Changing a minibinder against a DUF523 domain-containing protein

The target is a bacterial DUF523 domain-containing protein.

Target sequence: MIVVSSCLAGLAVRYNESHCLDTRIRQLIDEGKAISVCPELLGGFSTPREPAEMIGGDGMDVLDGTARVVTKSGEDVTEGYVKGAYLTLKKVKELHATAVVLKEYSPSCGSTWIYNGEFKGKKIKGNGVTAALLGRNGIKVISEERLAEGLNKLI

Starting binder sequence: DSYEEELKRLEKEAEEAIEEETEELKNEGITDYEIEFEIIRIPRSDDDKYNFWIIVTFYYKKDGKNYATVIIVNSKNKRPEIYDIDLQ

Backbone model:
Amino acid sequence: MIVVSSCLAGLAVRYNESHCLDTRIRQLIDEGKAISVCPELLGGFSTPREPAEMIGGDGMDVLDGTARVVTKSGEDVTEGYVKGAYLTLKKVKELHATAVVLKEYSPSCGSTWIYNGEFKGKKIKGNGVTAALLGRNGIKVISEERLAEGLNKLI
Amino acid sequence: DSYEEELKRLEKEAEEAIEEETEELKNEGITDYEIEFEIIRIPRSDDDKYNFWIIVTFYYKKDGKNYATVIIVNSKNKRPEIYDIDLQ
């Protein structure tokens, strides 16, 4: 069983290569091989919502208590992101998921890249809050950019 | 100190929430469950204080399906937050 971030559907519309990856994810769900979750919705956030970035570090630092997640307007939303991360972890563990596919650049789901907290599109290496928590629990996280490669290694 | 007192308060609230959920499961005929207990720290934006969260998870089976009930007790809320997760 593979768990995928629901946020991936929102990005497929913009680019041809992402479009193909979203089609593959949908097919896995239709075949009963994947289940989607949205850590931010589990954390109590709605759609639409204000964009958020991490300040003071990445998701590892958020879990350690030395960084925060803030919205563009300055609202501290750390608690919601941490809640969503833990609820996602509980679902992943109970499903016995062999991999989790997450969206890059998200403050929750980034597995390699995150935004730097300036709200100017600058990217740095690091983990989102959910990706960091899953990694600490030994759960394999795959970027949507490497979905085909990651799935082949699991088979 | 004040952090120790707040944590003791949250632990008491978590114990009360555990008792309440256990009774609810018993009323549904569910007595075979597992409990997981975690304490985490979340930084506050205005100083070096922390919000403590206690996360209690009940894992149980109902009608052949797996469920988790997640209870979050934290320093900001007067009442525990409760989430039911269908695990299948």

Every structure and binding change described here is a computational prediction, not an experimental observation.

The first design changes E to T at position 38 and R to K at position 41, which seems to disfavor complex formation relative to the starting binder. Both sites lie in the binder's first strand. The model cannot place the binder reliably on the target before or after, so contacts offer no explanation. The starting binder remains the incumbent, the best design so far.

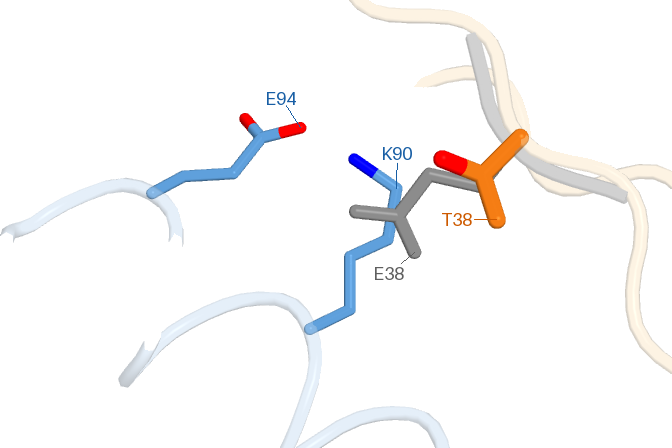
E to T at binder position 38 near target K90 and E94, with the old binder laid onto the new pose, the old side chain gray, the new one orange and target residues blue. Each close-up shows one of several predicted models, with close polar atoms joined by dashes; the text goes by what most predictions agree on, which may be fewer bonds.

The next design combines E to I at position 38 with Q to H at position 88, the binder's tail, and is predicted to hurt binding. The placement is still uncertain. Both losing designs remove the negative charge at 38, which hints that it is useful, although neither tests it alone.

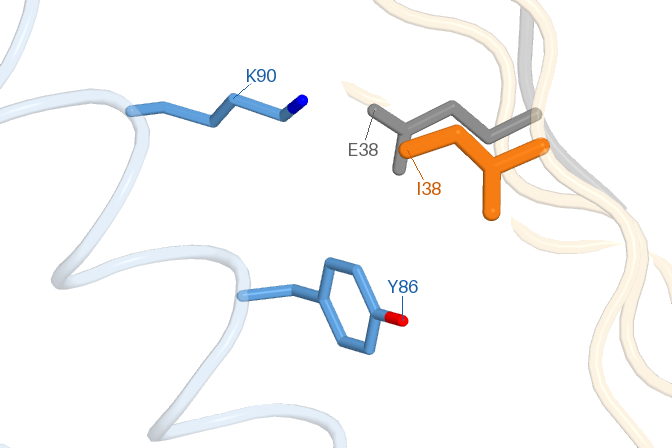
E to I at binder position 38, with target Y86 and K90.

In this model, E to D at position 36 together with I to R at position 72 appears to leave the binder worse at binding the target. One change shortens an acid in the first strand, and the other puts a charge at a hydrophobic site in the third. Without a dependable complex, the cause stays open.

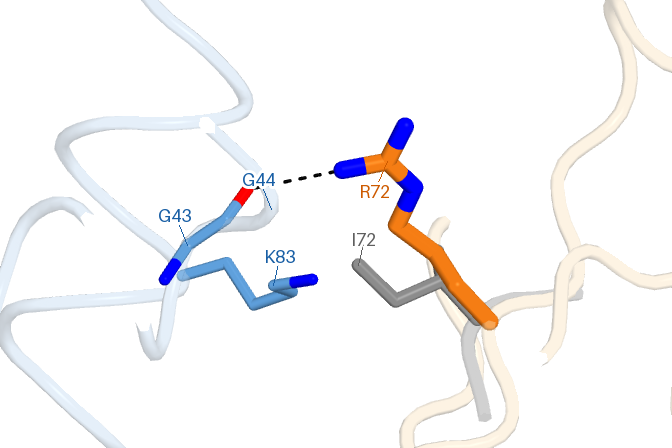
I to R at binder position 72, with target G43, G44 and K83 and the old binder laid onto the new pose.

With S to D at position 45 introduced, predicted affinity holds about steady. The added charge in this binder loop does not settle the binder on the target, and the change is not kept.

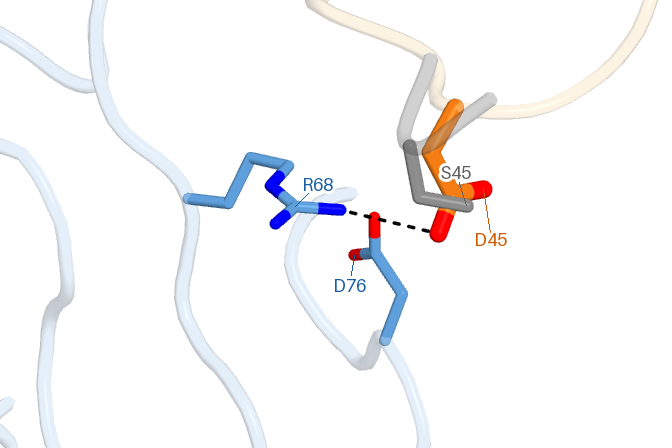
S to D at binder position 45, with target R68 and D76.

Relative to the incumbent, I to H at position 42 seems to disfavor the modelled complex. A hydrophobic side chain in the first strand becomes more polar, but there are still no trustworthy contacts to interpret. The starting binder stays.

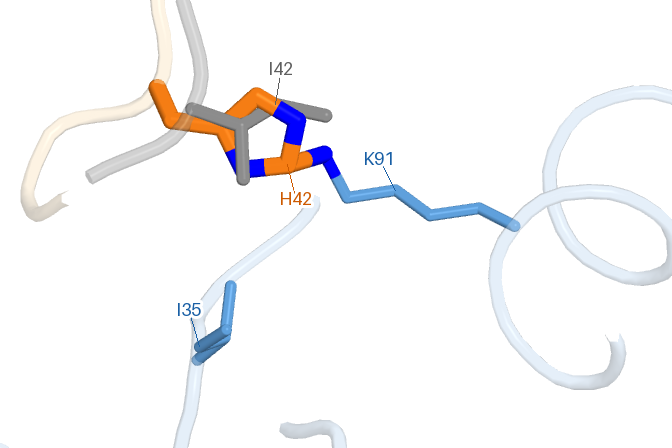
I to H at binder position 42, with target I35 and K91 and the old binder laid onto the new pose.

Changing P to R at position 43 and I to F at position 55 is predicted to help binding. The binder now takes up a well-defined position. Its R43, in the first strand, hydrogen-bonds to the backbone of target G65 and lies against target R68. Its F55, in the second strand, rests on Y86 of a target helix.

Arginine can reach a backbone carbonyl and donate a hydrogen bond, which proline cannot, and removing proline may also let the strand take a more regular shape. Phenylalanine offers a broad aromatic surface to the tyrosine. Either change or both could account for the gain, and both pass into the new incumbent.

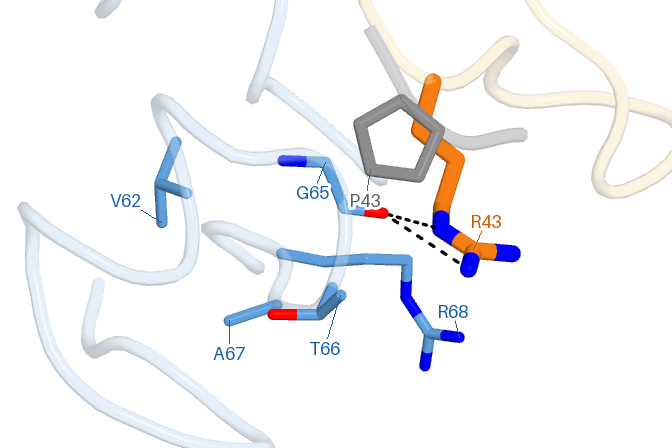
P to R at binder position 43, with target V62, G65, T66, A67 and R68.

In this model, T to R at position 57 with D to L at position 86 leaves the binder far worse at binding. In the incumbent, second-strand T57 sits against target K90, and the backbone of loop residue D86 hydrogen-bonds to target K91. After the changes, the placement becomes uncertain again. Arginine could crowd and repel K90, while leucine removes a negative charge from a lysine-rich neighborhood. The two effects cannot be separated here.

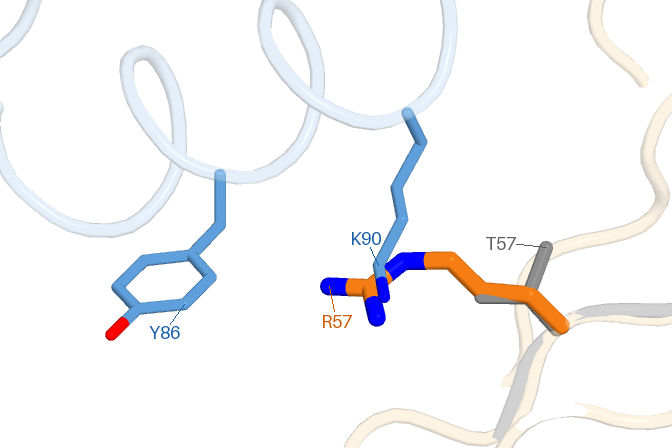
T to R at binder position 57, with target Y86 and K90 and the variant laid onto the earlier design's pose.

With I to F at position 40 and E to K at position 81 introduced, predicted affinity falls sharply. Binder I40 had touched target Y86, and E81, in the fourth strand, had formed a salt bridge with target K83. The new design has no reliable placement. Reversing the charge would turn that attraction into repulsion, and another ring may not fit beside Y86, so both changes are suspect.

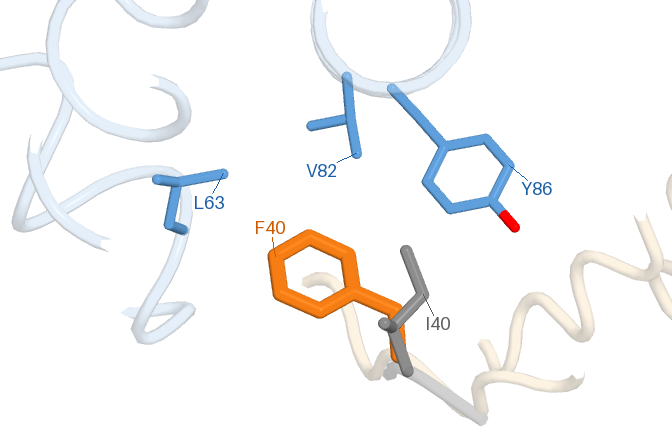
I to F at binder position 40, with target L63, V82 and Y86.

Relative to the incumbent, F to V at position 55 plus K to E at position 76 seems to strongly disfavor the modelled complex. The incumbent has F55 against target Y86 and loop residue K76 in a salt bridge with target E79, whereas the variant cannot be positioned with confidence. Valine probably covers less of the tyrosine, and glutamate would face another acid. Either could be costly.

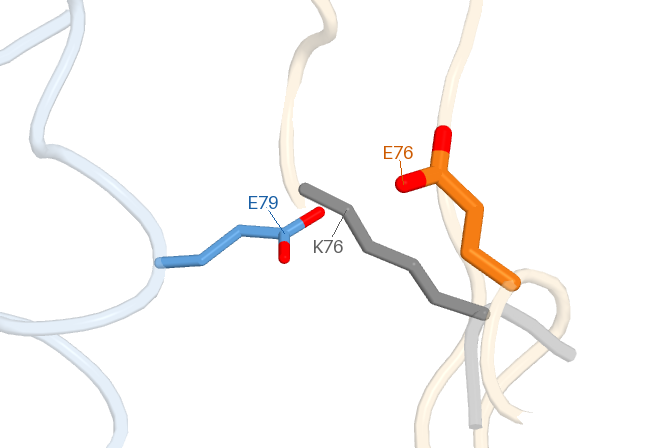
K to E at binder position 76, with target E79.

Changing R to F at position 44 and V to L at position 70 is predicted to hurt binding greatly. The binder's loop residue R44 had no lasting target contact, while third-strand V70 nestled against target L87 and K90. Again the complex loses definition. Leucine may be too long for that spot and favors strands less than valine does, though the phenylalanine could also disturb the loop.

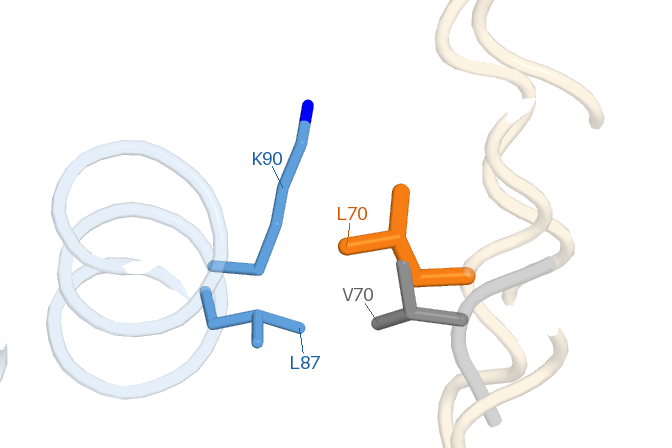
V to L at binder position 70, with target L87 and K90.

In this model, T to E at position 57 alone makes the binder far worse at binding. An acid next to target K90 might look attractive, yet the threonine's contact gives way to an uncertain placement. Both charges have now fared badly here, though arginine came with a second change. The likely lesson concerns shape: a compact, strand-favoring threonine fits against the lysine where a long charged side chain does not.

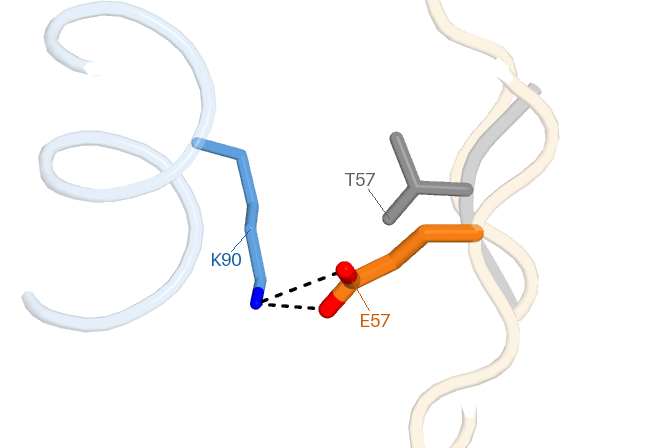
T to E at binder position 57, with target K90.

With N to S at position 66 introduced, predicted affinity is essentially unchanged. Both side chains only graze target E94 from the binder's third strand, which suggests that little depends on this contact. The incumbent keeps its asparagine.

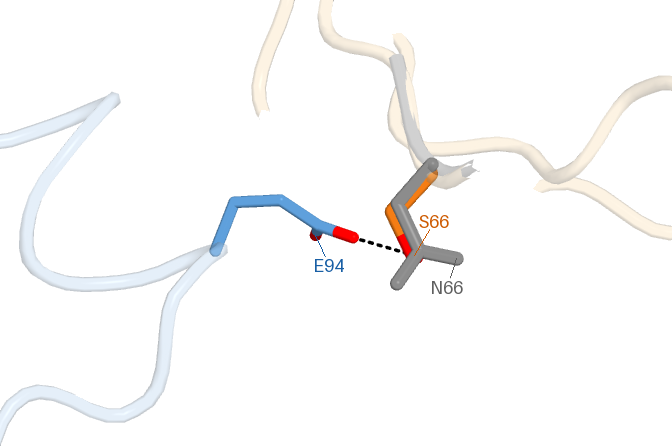
N to S at binder position 66, with target E94.

Relative to the incumbent, E to G at position 36 with Y to F at position 50 seems to disfavor complex formation in the model. Binder E36 had formed salt bridges with target K90 and K93. Second-strand Y50 had lain against target G65 and hydrogen-bonded to its backbone. Glycine removes the acid and may loosen the strand, while phenylalanine keeps the ring but lacks the hydroxyl. The placement becomes doubtful, and either loss could be responsible.

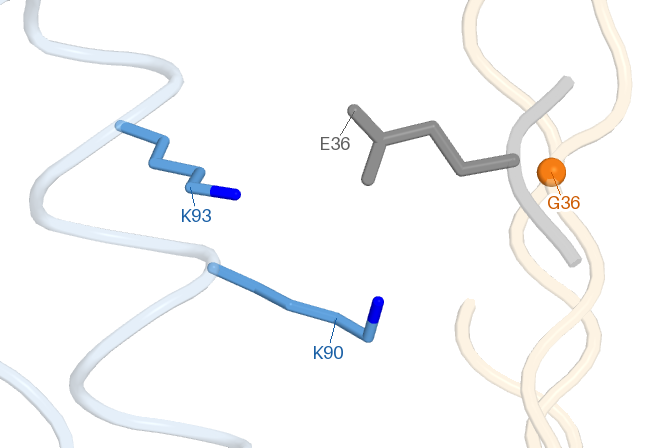
E to G at binder position 36, with target K90 and K93.

Changing S to P at position 45 is predicted to help binding. Proline rests against target D76 just as serine did, and the contact differences appear next door. The backbone of binder R44 gains a hydrogen bond to target R68, while binder R43 comes close to R68's like charge. Proline plausibly holds the loop in a shape that supports the new bond, outweighing any repulsion. Aspartate, which made no difference here in the starting binder, offers no such rigidity. P45 joins the incumbent.

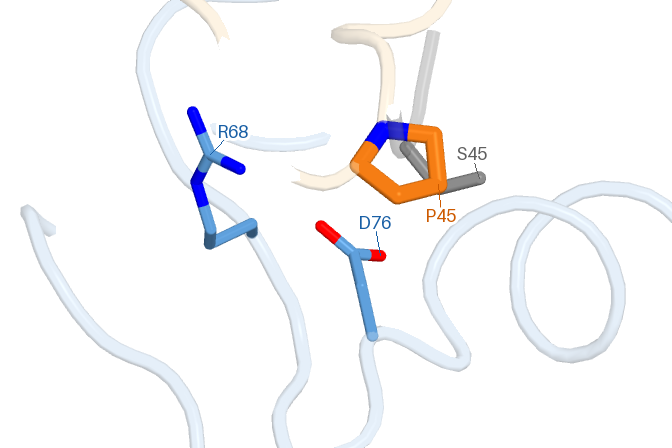
S to P at binder position 45, with target R68 and D76.

In this model, I to V at position 40 with N to K at position 77 appears to leave the binder worse at binding. Valine still touches target Y86, and loop position 77 has no persistent target contact with either side chain. Elsewhere, binder W53 gains contact with target V82 and R43 moves away from R68's charge, but binder E36 loses its salt bridge to target K93 and I42 loses contact with target E79. The smaller valine may let the sheet shift, although the new lysine could also contribute. Neither change is kept.

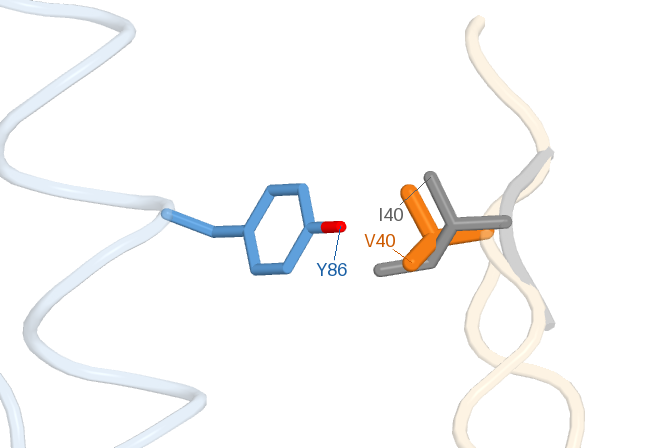
I to V at binder position 40, with target Y86 and the old binder laid onto the new pose.

With N to S at position 51 and I to H at position 85 introduced, predicted affinity rises markedly. Second-strand N51 had hydrogen-bonded to target E79, which serine only brushes. Loop residue I85 had leaned on target K91, which histidine scarcely reaches. Meanwhile, binder Y59 gains contact with target K93. These contacts do not readily explain so large a gain. The sheet may settle more comfortably on the helix, but neither change can be credited alone. Both are kept.

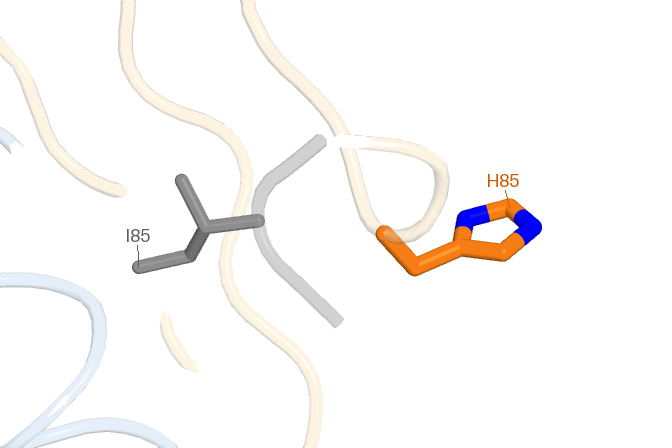
I to H at binder position 85, with the old binder laid onto the new pose and no target residue near enough to draw.

This design is the best overall, with a confidently modelled interface and far better predicted binding than the start. It carries P to R at position 43, S to P at position 45, N to S at position 51, I to F at position 55 and I to H at position 85.

Final binder sequence: DSYEEELKRLEKEAEEAIEEETEELKNEGITDYEIEFEIIRIRRPDDDKYSFWIFVTFYYKKDGKNYATVIIVNSKNKRPEIYDHDLQ

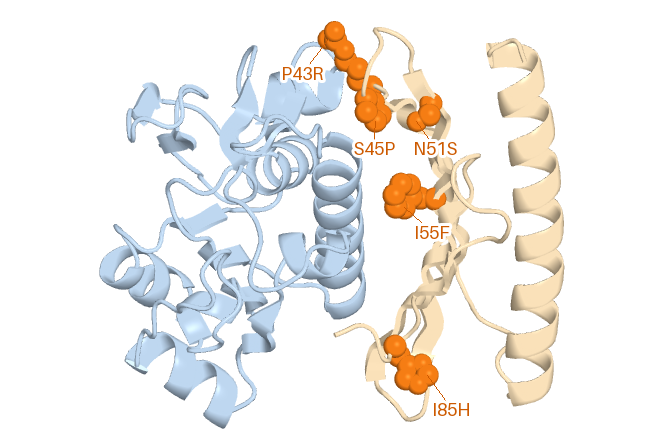
The whole final complex, with the target pale blue, the binder pale orange and the side chains that differ from the start as orange spheres.

For this target, the predictions favor a sheet laid along the helix running from E79 to E94, with closely fitted side chains in the middle. Binder F55 and I40 meet target Y86, V70 meets L87 and K90, and the small T57 meets K90. Around them, binder I42 covers target E79 and V82, W53 covers E79 and K83, I72 touches K83, and Y59 reaches K93 and E94. Binder Y83 hydrogen-bonds to target K83 and also touches L87.

The favored charges complement that helix: binder E36 pairs with target K90 and K93, E38 with K90, E81 with K83, and K76 with E79. Beside the helix, the model favors hydrogen-bond donors at binder positions 43 and 50 for the backbone of target G65. It also favors proline at 45, in a loop whose R44 and D47 use their backbones to hydrogen-bond to target R68. Serine at 51 and histidine at 85 are favored as a pair, despite their light contacts.

The clearest thing to avoid is a long charged residue at binder position 57. The predictions also argue against removing or reversing the paired charges, resizing the hydrophobic residues at 40, 55 and 70, or dropping the hydroxyl at 50, though each of those warnings comes from designs with two changes.